The target is a bacterial acyl carrier protein.

Target sequence: MDSEVFARIRDYLADQLEVDPEKITPESDIVNDFGADSLDVIDMITTLSDEFGVEIPDEDIETFHTVGDVVNYLEERL

Starting binder sequence: SEAARRRAERRTRLFARFVFPRVDRFASGAEAGERPSPKDTRFARRAAERVDQYGIEPLLKPEHKEIMRRARAVLAALAQ

Here is the predicted structure of the unmutated complex.
């Protein structure tokens, strides 16, 4: 996955969770691989939703497990 | 503005679903005499900071305002 959306999300997660961006892949699990909690996910979703102008219903947030899940979701709605 | 109001309402709904249940358990446990874990304390502190940062306090339902009041009291007691 080699997209501008992925690059933005990777850089966001690296900064907010203090993770090496080179270790972030589309297959990375946001909770299990990086130790994110629900506040981290909400911060990410609200920030990215505002930045990309994409509305993300609450029930769709529960489907996000990997970085790729979020990237694909946003790309489909851009 | 309408966009700002929509953002605040969305955040309030997300907190009710994904944040306040855990903060409630943190407060209730401490009130029952349990020692809160550092992880739960950090979560509750970060939740309080986000409520302030996002400006959502006026939108909270009474039960969620009470959860935050109780959680803030516990956090203040732990800081002493």

All structures and binding outcomes described here are computed predictions, and none comes from an experiment.

## Mutant 1: R42D

R42D, in the binder's second helix, leaves predicted binding about the same. The arginine only grazes target D37, and the aspartate makes no lasting contact, so the position probably lies too far out for its charge to matter. The starting design remains the template, the best design so far, on which each new mutant is built.

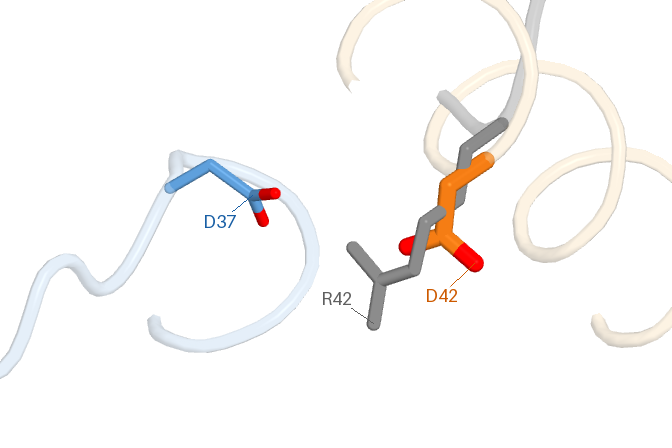
R42D beside target D37, with the old side chain in gray, the new one in orange and the target in blue. These views use one predicted model apiece and draw its polar contacts as dashes; the text follows the consensus of the predictions, so the two can differ.

## Mutant 2: R13H and R46W

With R13H in helix 1 and R46W in helix 2, the binder is predicted to bind far more weakly. In the template, R13 forms a salt bridge with target D58, while R46 pairs with target D37 and D40 and rests against L39. The mutant cannot be placed reliably on the target, so lost charge and added bulk are only possible causes. Neither mutation is kept.

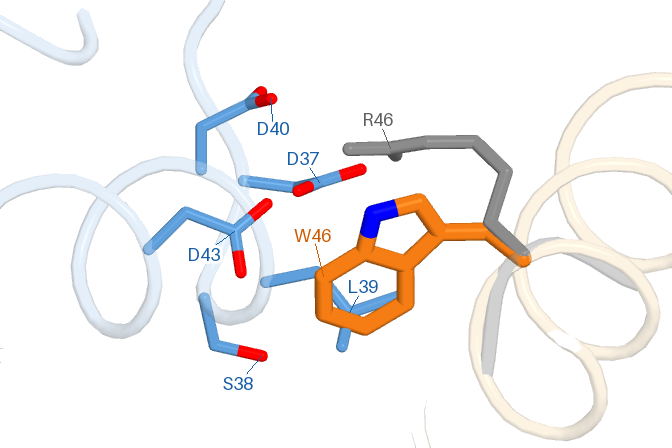
R46W, with the mutant superimposed on the template's pose, near target D37, S38, L39, D40 and D43.

## Mutant 3: R11K and R17E

The helix 1 pair R11K and R17E weakens predicted binding and is dropped. K11 still lies against target T46 but lacks the arginine's salt bridge to D50. E17 puts a negative charge next to target E62, formerly the partner of R17. Binder R7 and F18 also lose their packing against target D50 and I42, respectively. Repulsion is a plausible contributor, although its share cannot be separated.

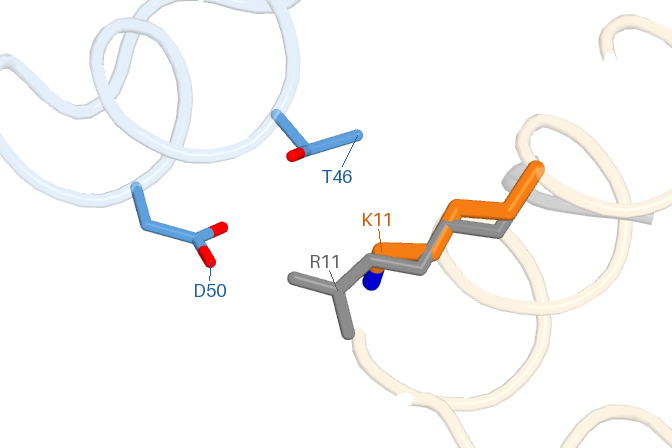
R11K with target T46 and D50.

## Mutant 4: F18K and F43G

Combining F18K in helix 1 with F43G in helix 2 gives much weaker predicted binding, and the template stands. F18 packs against target I42 and E62 and makes a backbone hydrogen bond to S38, while F43 covers target D37 and L39. K18 merely brushes S38 and E62, and G43 hardly reaches L39. Removing both rings probably uncovers much of the target's hydrophobic patch.

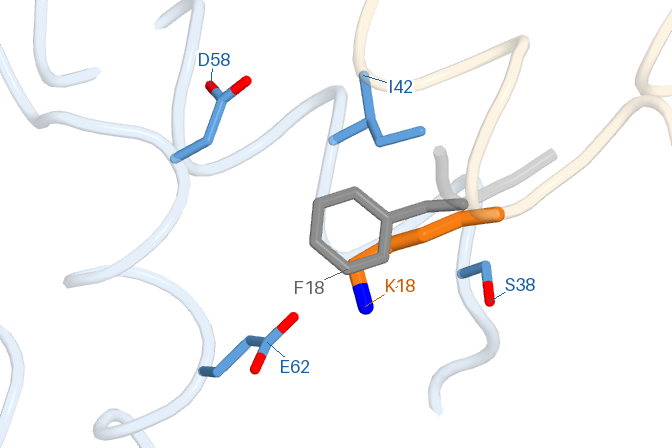
F18K among target S38, I42, D58 and E62.

## Mutant 5: R17Y and R46V

A mutant carrying R17Y in helix 1 and R46V in helix 2 is predicted to bind far more weakly and is discarded. Neutral side chains cannot reproduce the salt bridges from R17 to target E62 or from R46 to target D37 and D40. With no dependable model of this complex, however, what the new residues touch is unknown.

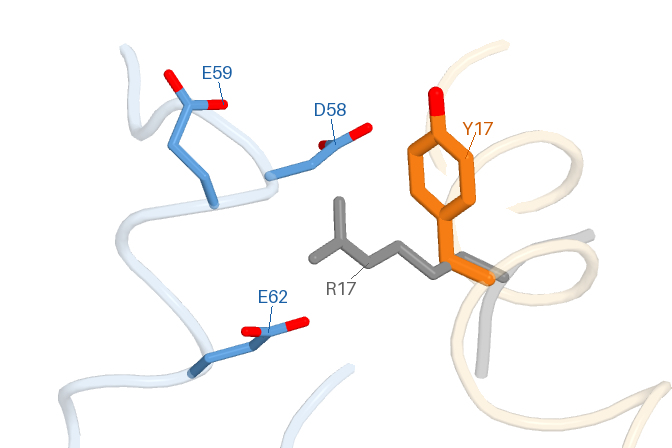
R17Y near target D58, E59 and E62.

## Mutant 6: L14V and R50K

L14V in helix 1, together with R50K in helix 2, sharply weakens predicted binding. Valine retains the leucine's contacts with target I42 and I61 but loses D58. K50 keeps the salt bridge to target D43 without the arginine's packing. Binder F18 loses its hydrogen bond to target S38, though it gains contact with I61, and binder Y54 gains a hydrogen bond to target T46. The smaller side chains may fit less snugly, and neither is retained.

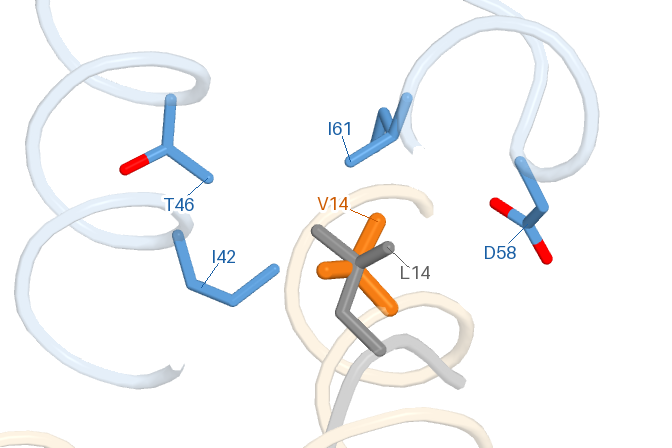
L14V with target I42, T46, D58 and I61.

## Mutant 7: R10K

With R10K alone, in helix 1, the binder is predicted to bind more tightly. The arginine hydrogen-bonds to target S49 and pairs with E55. The lysine switches partners, donating a hydrogen bond to the backbone of target I56 and forming a salt bridge with D58. Its compact charged tip seems to suit that niche, even though binder F18 loses its packing against target I42. This mutant becomes the template.

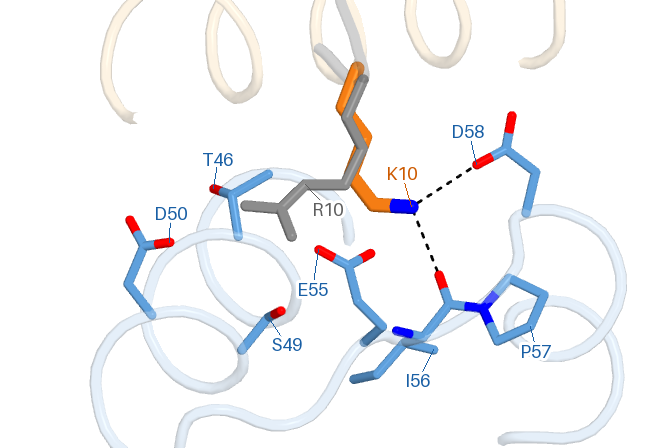
R10K with target residues including S49, E55, I56 and D58.

## Mutant 8: R22Y and R46I

Predicted binding is far weaker when R22Y in helix 1 accompanies R46I in helix 2, so both are dropped. R22 only skims target D37, and Y22 finds no stable partner. I46 keeps the contact with target L39 but gives up the salt bridges to D37 and D40. That is the most visible loss, yet an awkward fit of either new side chain could also be responsible.

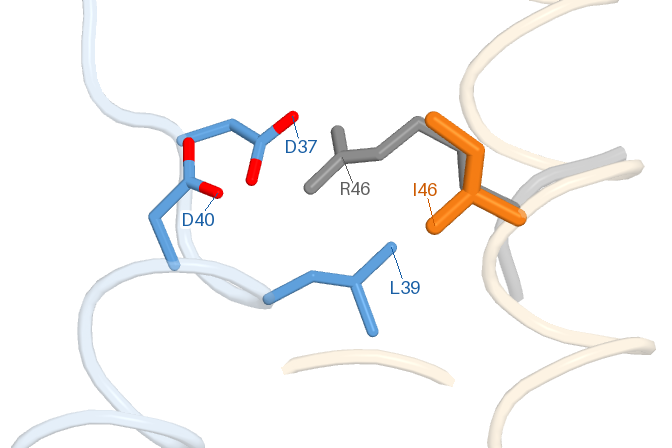
R46I beside target D37, L39 and D40.

## Mutant 9: R17H and F43R

R17H in helix 1 and F43R in helix 2 yield a binder expected to bind much more weakly. The mutations replace the arginine paired with target E62 by a mostly neutral histidine, and put a charge where a ring covered target D37 and L39. Either could hurt, but the modelled placement is too uncertain to tell. The template is unchanged.

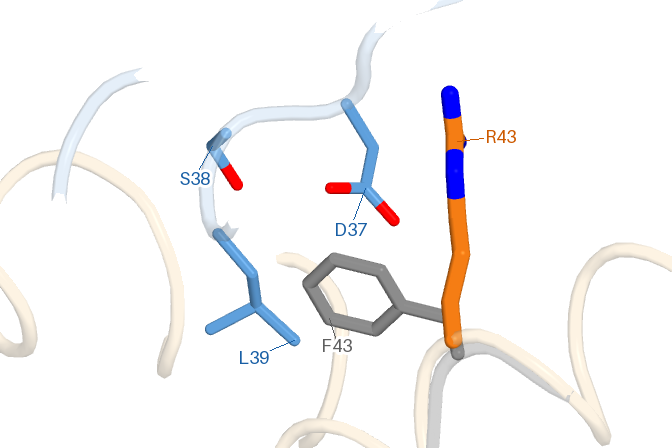
F43R near target D37, S38 and L39.

## Mutant 10: L14I

The single helix 1 mutation L14I makes predicted binding far weaker and is not kept. Leucine touches target I42, D58 and I61, whereas isoleucine touches I42 and T46. Binder K10 trades target I56 and D58 for S49, and binder F18 loses its hydrogen bond to target S38 while regaining I42. Since the two side chains are isomers, shape is the likely cause: isoleucine branches right next to the backbone.

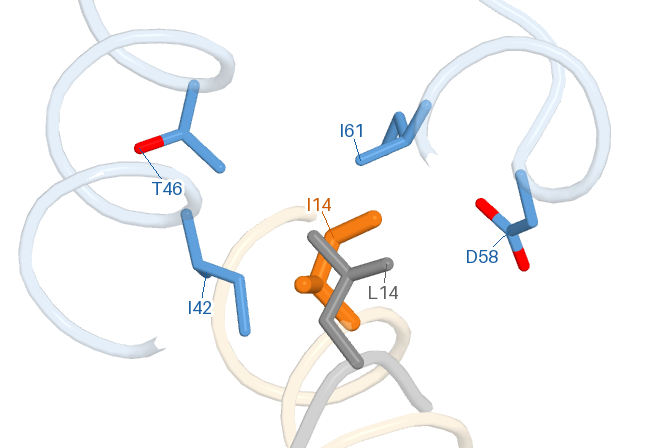
L14I among target I42, T46, D58 and I61.

## Mutant 11: L14K

At the same position, L14K is predicted to bind about as tightly as the template. The lysine's hydrocarbon stem packs against target I42 and I61, and its amine reaches the I56 backbone and D58. Binder K10 loses those same polar contacts, and binder R13 loses its bridge to D58. The lysine thus appears mostly to take over existing interactions, and L14 stays.

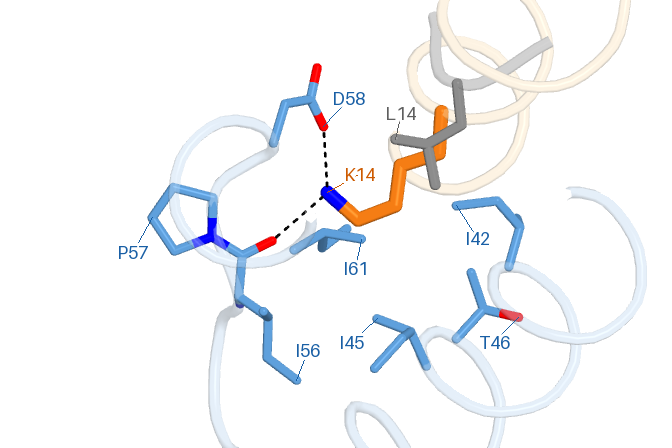
L14K with target residues including I42, I56, D58 and I61.

## Mutant 12: F15L

F15L, in helix 1, makes little difference to predicted binding. The phenylalanine sits against target L39 and I42, which leucine scarcely reaches, while binder R17 picks up a contact with target E59. Either that compensates or the ring contributes less than its position suggests. The template keeps F15.

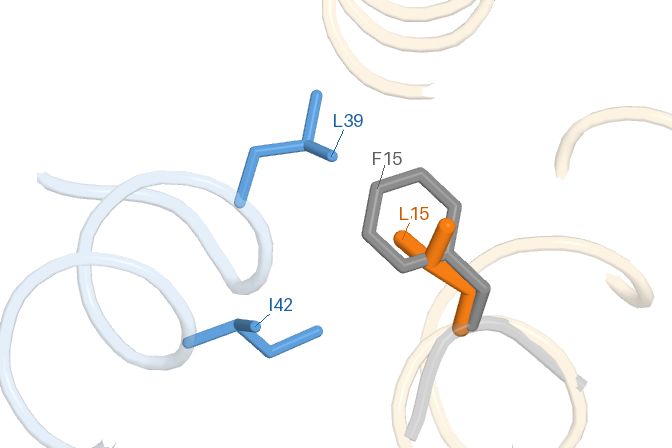
F15L facing target L39 and I42.

## Mutant 13: R11V

R11V, also in helix 1, tightens predicted binding. In the current template, R11 simply leans on target T46. Valine packs against target I42 instead, and T46 is taken up by binder R7 and Y54, the latter adding a hydrogen bond. A small hydrophobic residue plausibly suits the edge of this patch and leaves its neighbours room to close in. V11 joins K10 in the template.

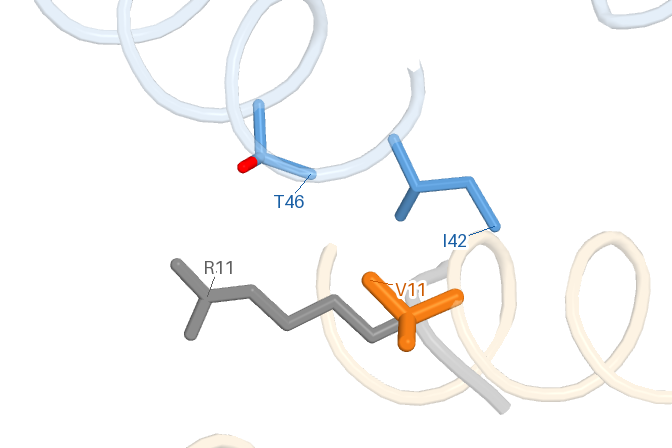
R11V beside target I42 and T46.

## Mutant 14: L14I with V11 in place

On the new template, L14I is predicted to bind far more weakly. This time isoleucine holds both target I42 and I61, but it misses D58. Binder K10 loses its salt bridge to that aspartate, and binder R50 loses contact with target L39. Both isoleucine mutants disturb the same contacts at D58, which supports the idea that branching near the backbone fits poorly here. L14 is retained.

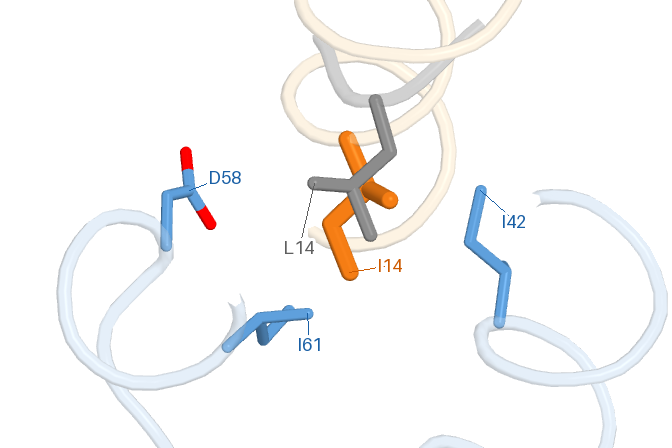
L14I with target I42, D58 and I61.

## Mutant 15: R7K and F18Y

With R7K and F18Y, both in helix 1, the binder is predicted to bind more tightly. K7 keeps the salt bridge to target D50 and shifts its packing from T46 to D50. Y18 preserves the backbone hydrogen bond to target S38 and the packing against E62, and adds a hydrogen bond to E62. The new hydroxyl is an attractive explanation, but neither mutation is tested alone. Both enter the template.

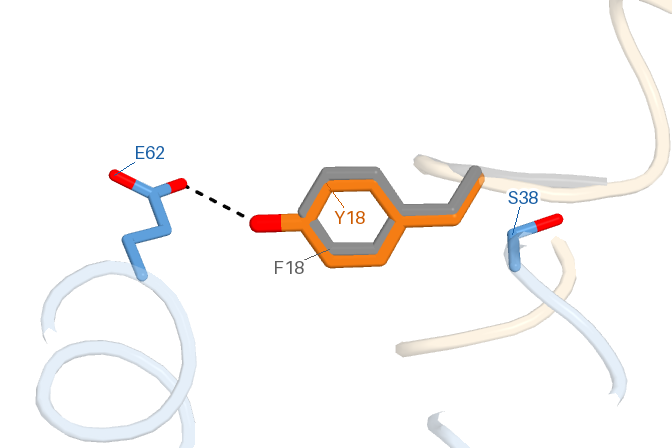
F18Y with target S38 and E62.

## Mutant 16: R17K

Predicted binding is essentially unchanged by R17K in helix 1. Lysine pairs with target E62 just as arginine does, suggesting that either positive side chain serves here. R17 remains in the template.

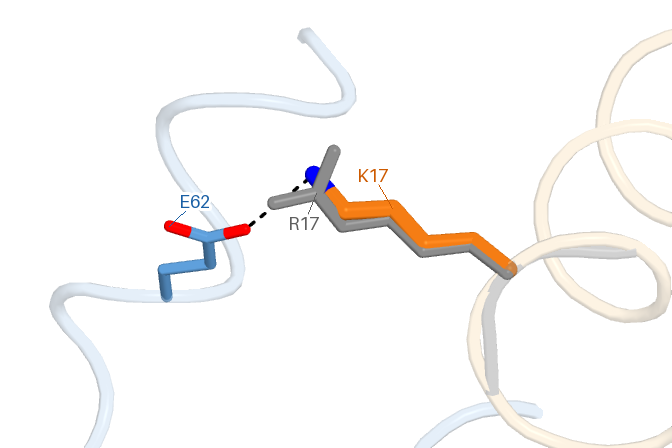
R17K opposite target E62.

## Mutant 17: R13H

On its own, the helix 1 mutation R13H weakens predicted binding and is set aside. The arginine's salt bridge to target D58 gives way to a glancing contact, probably because histidine is shorter and largely uncharged. The same loss may have contributed in mutant 2.

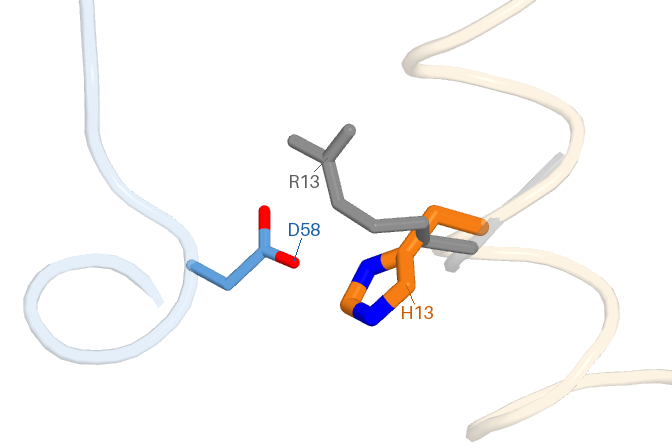
R13H next to target D58.

## Mutant 18: R46G and Y54H

The helix 2 pair R46G and Y54H is predicted to bind about as tightly as the template, which stays as it is. Glycine loses the salt bridges to target D37 and D40 and most of the contact with L39. Histidine loses the tyrosine's hydrogen bonds to target D43 and T46, retaining only a faint touch on D43. The contacts do not explain why this costs so little. It does caution against blaming the earlier R46 mutants on lost salt bridges alone.

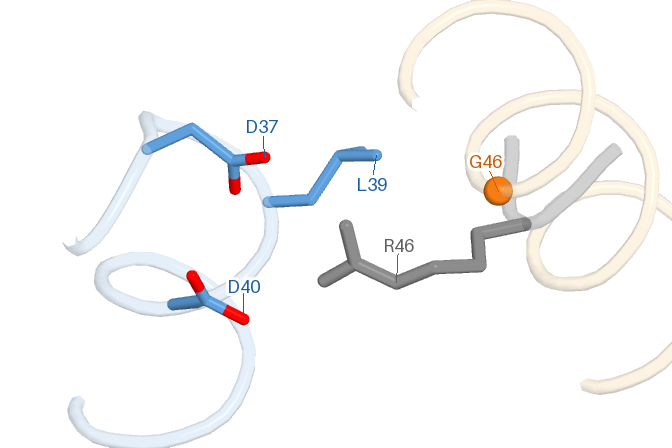
R46G near target D37, L39 and D40.

## The final design

The best design overall is mutant 15, which carries R7K, R10K, R11V and F18Y. It has a confidently modelled interface and is predicted to bind far more tightly than the starting binder.

Final sequence: SEAARRKAEKVTRLFARYVFPRVDRFASGAEAGERPSPKDTRFARRAAERVDQYGIEPLLKPEHKEIMRRARAVLAALAQ

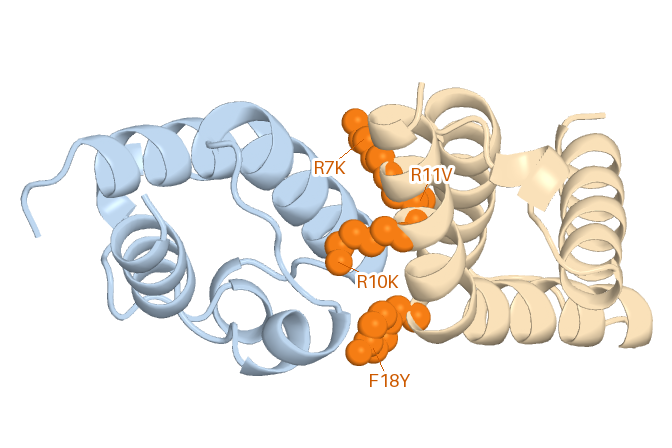
The final complex, with the target in pale blue, the binder in pale orange and the side chains that differ from the start as orange spheres.

## What this target wants from a binder

The target presents hydrophobic L39, I42 and I61 amid acidic residues, and the predictions favor a binder with a nonpolar centre flanked by positive charges. The clearest preferences lie along binder helix 1: lysine at 10 and arginine at 13 for target D58, a small hydrophobic valine at 11, and leucine at 14, where lysine is tolerated. Either arginine or lysine at 17 suits target E62. Lysine at 7 and tyrosine at 18 are favored as a pair, and position 15 accepts phenylalanine or leucine.

On binder helix 2, F43 covers target L39 and R50 pairs with target D43. Both seem worth keeping, although they are changed only in double mutants. Binder R46 and Y54 look well connected, yet can become glycine and histidine together at little predicted cost.

The predictions argue most clearly against isoleucine at binder position 14 and histidine at 13. With less certainty, because the mutations come in pairs, they also disfavor valine at 14, an acidic or neutral residue at 17, bulky or branched hydrophobic residues at 46, and the loss of both rings at 18 and 43.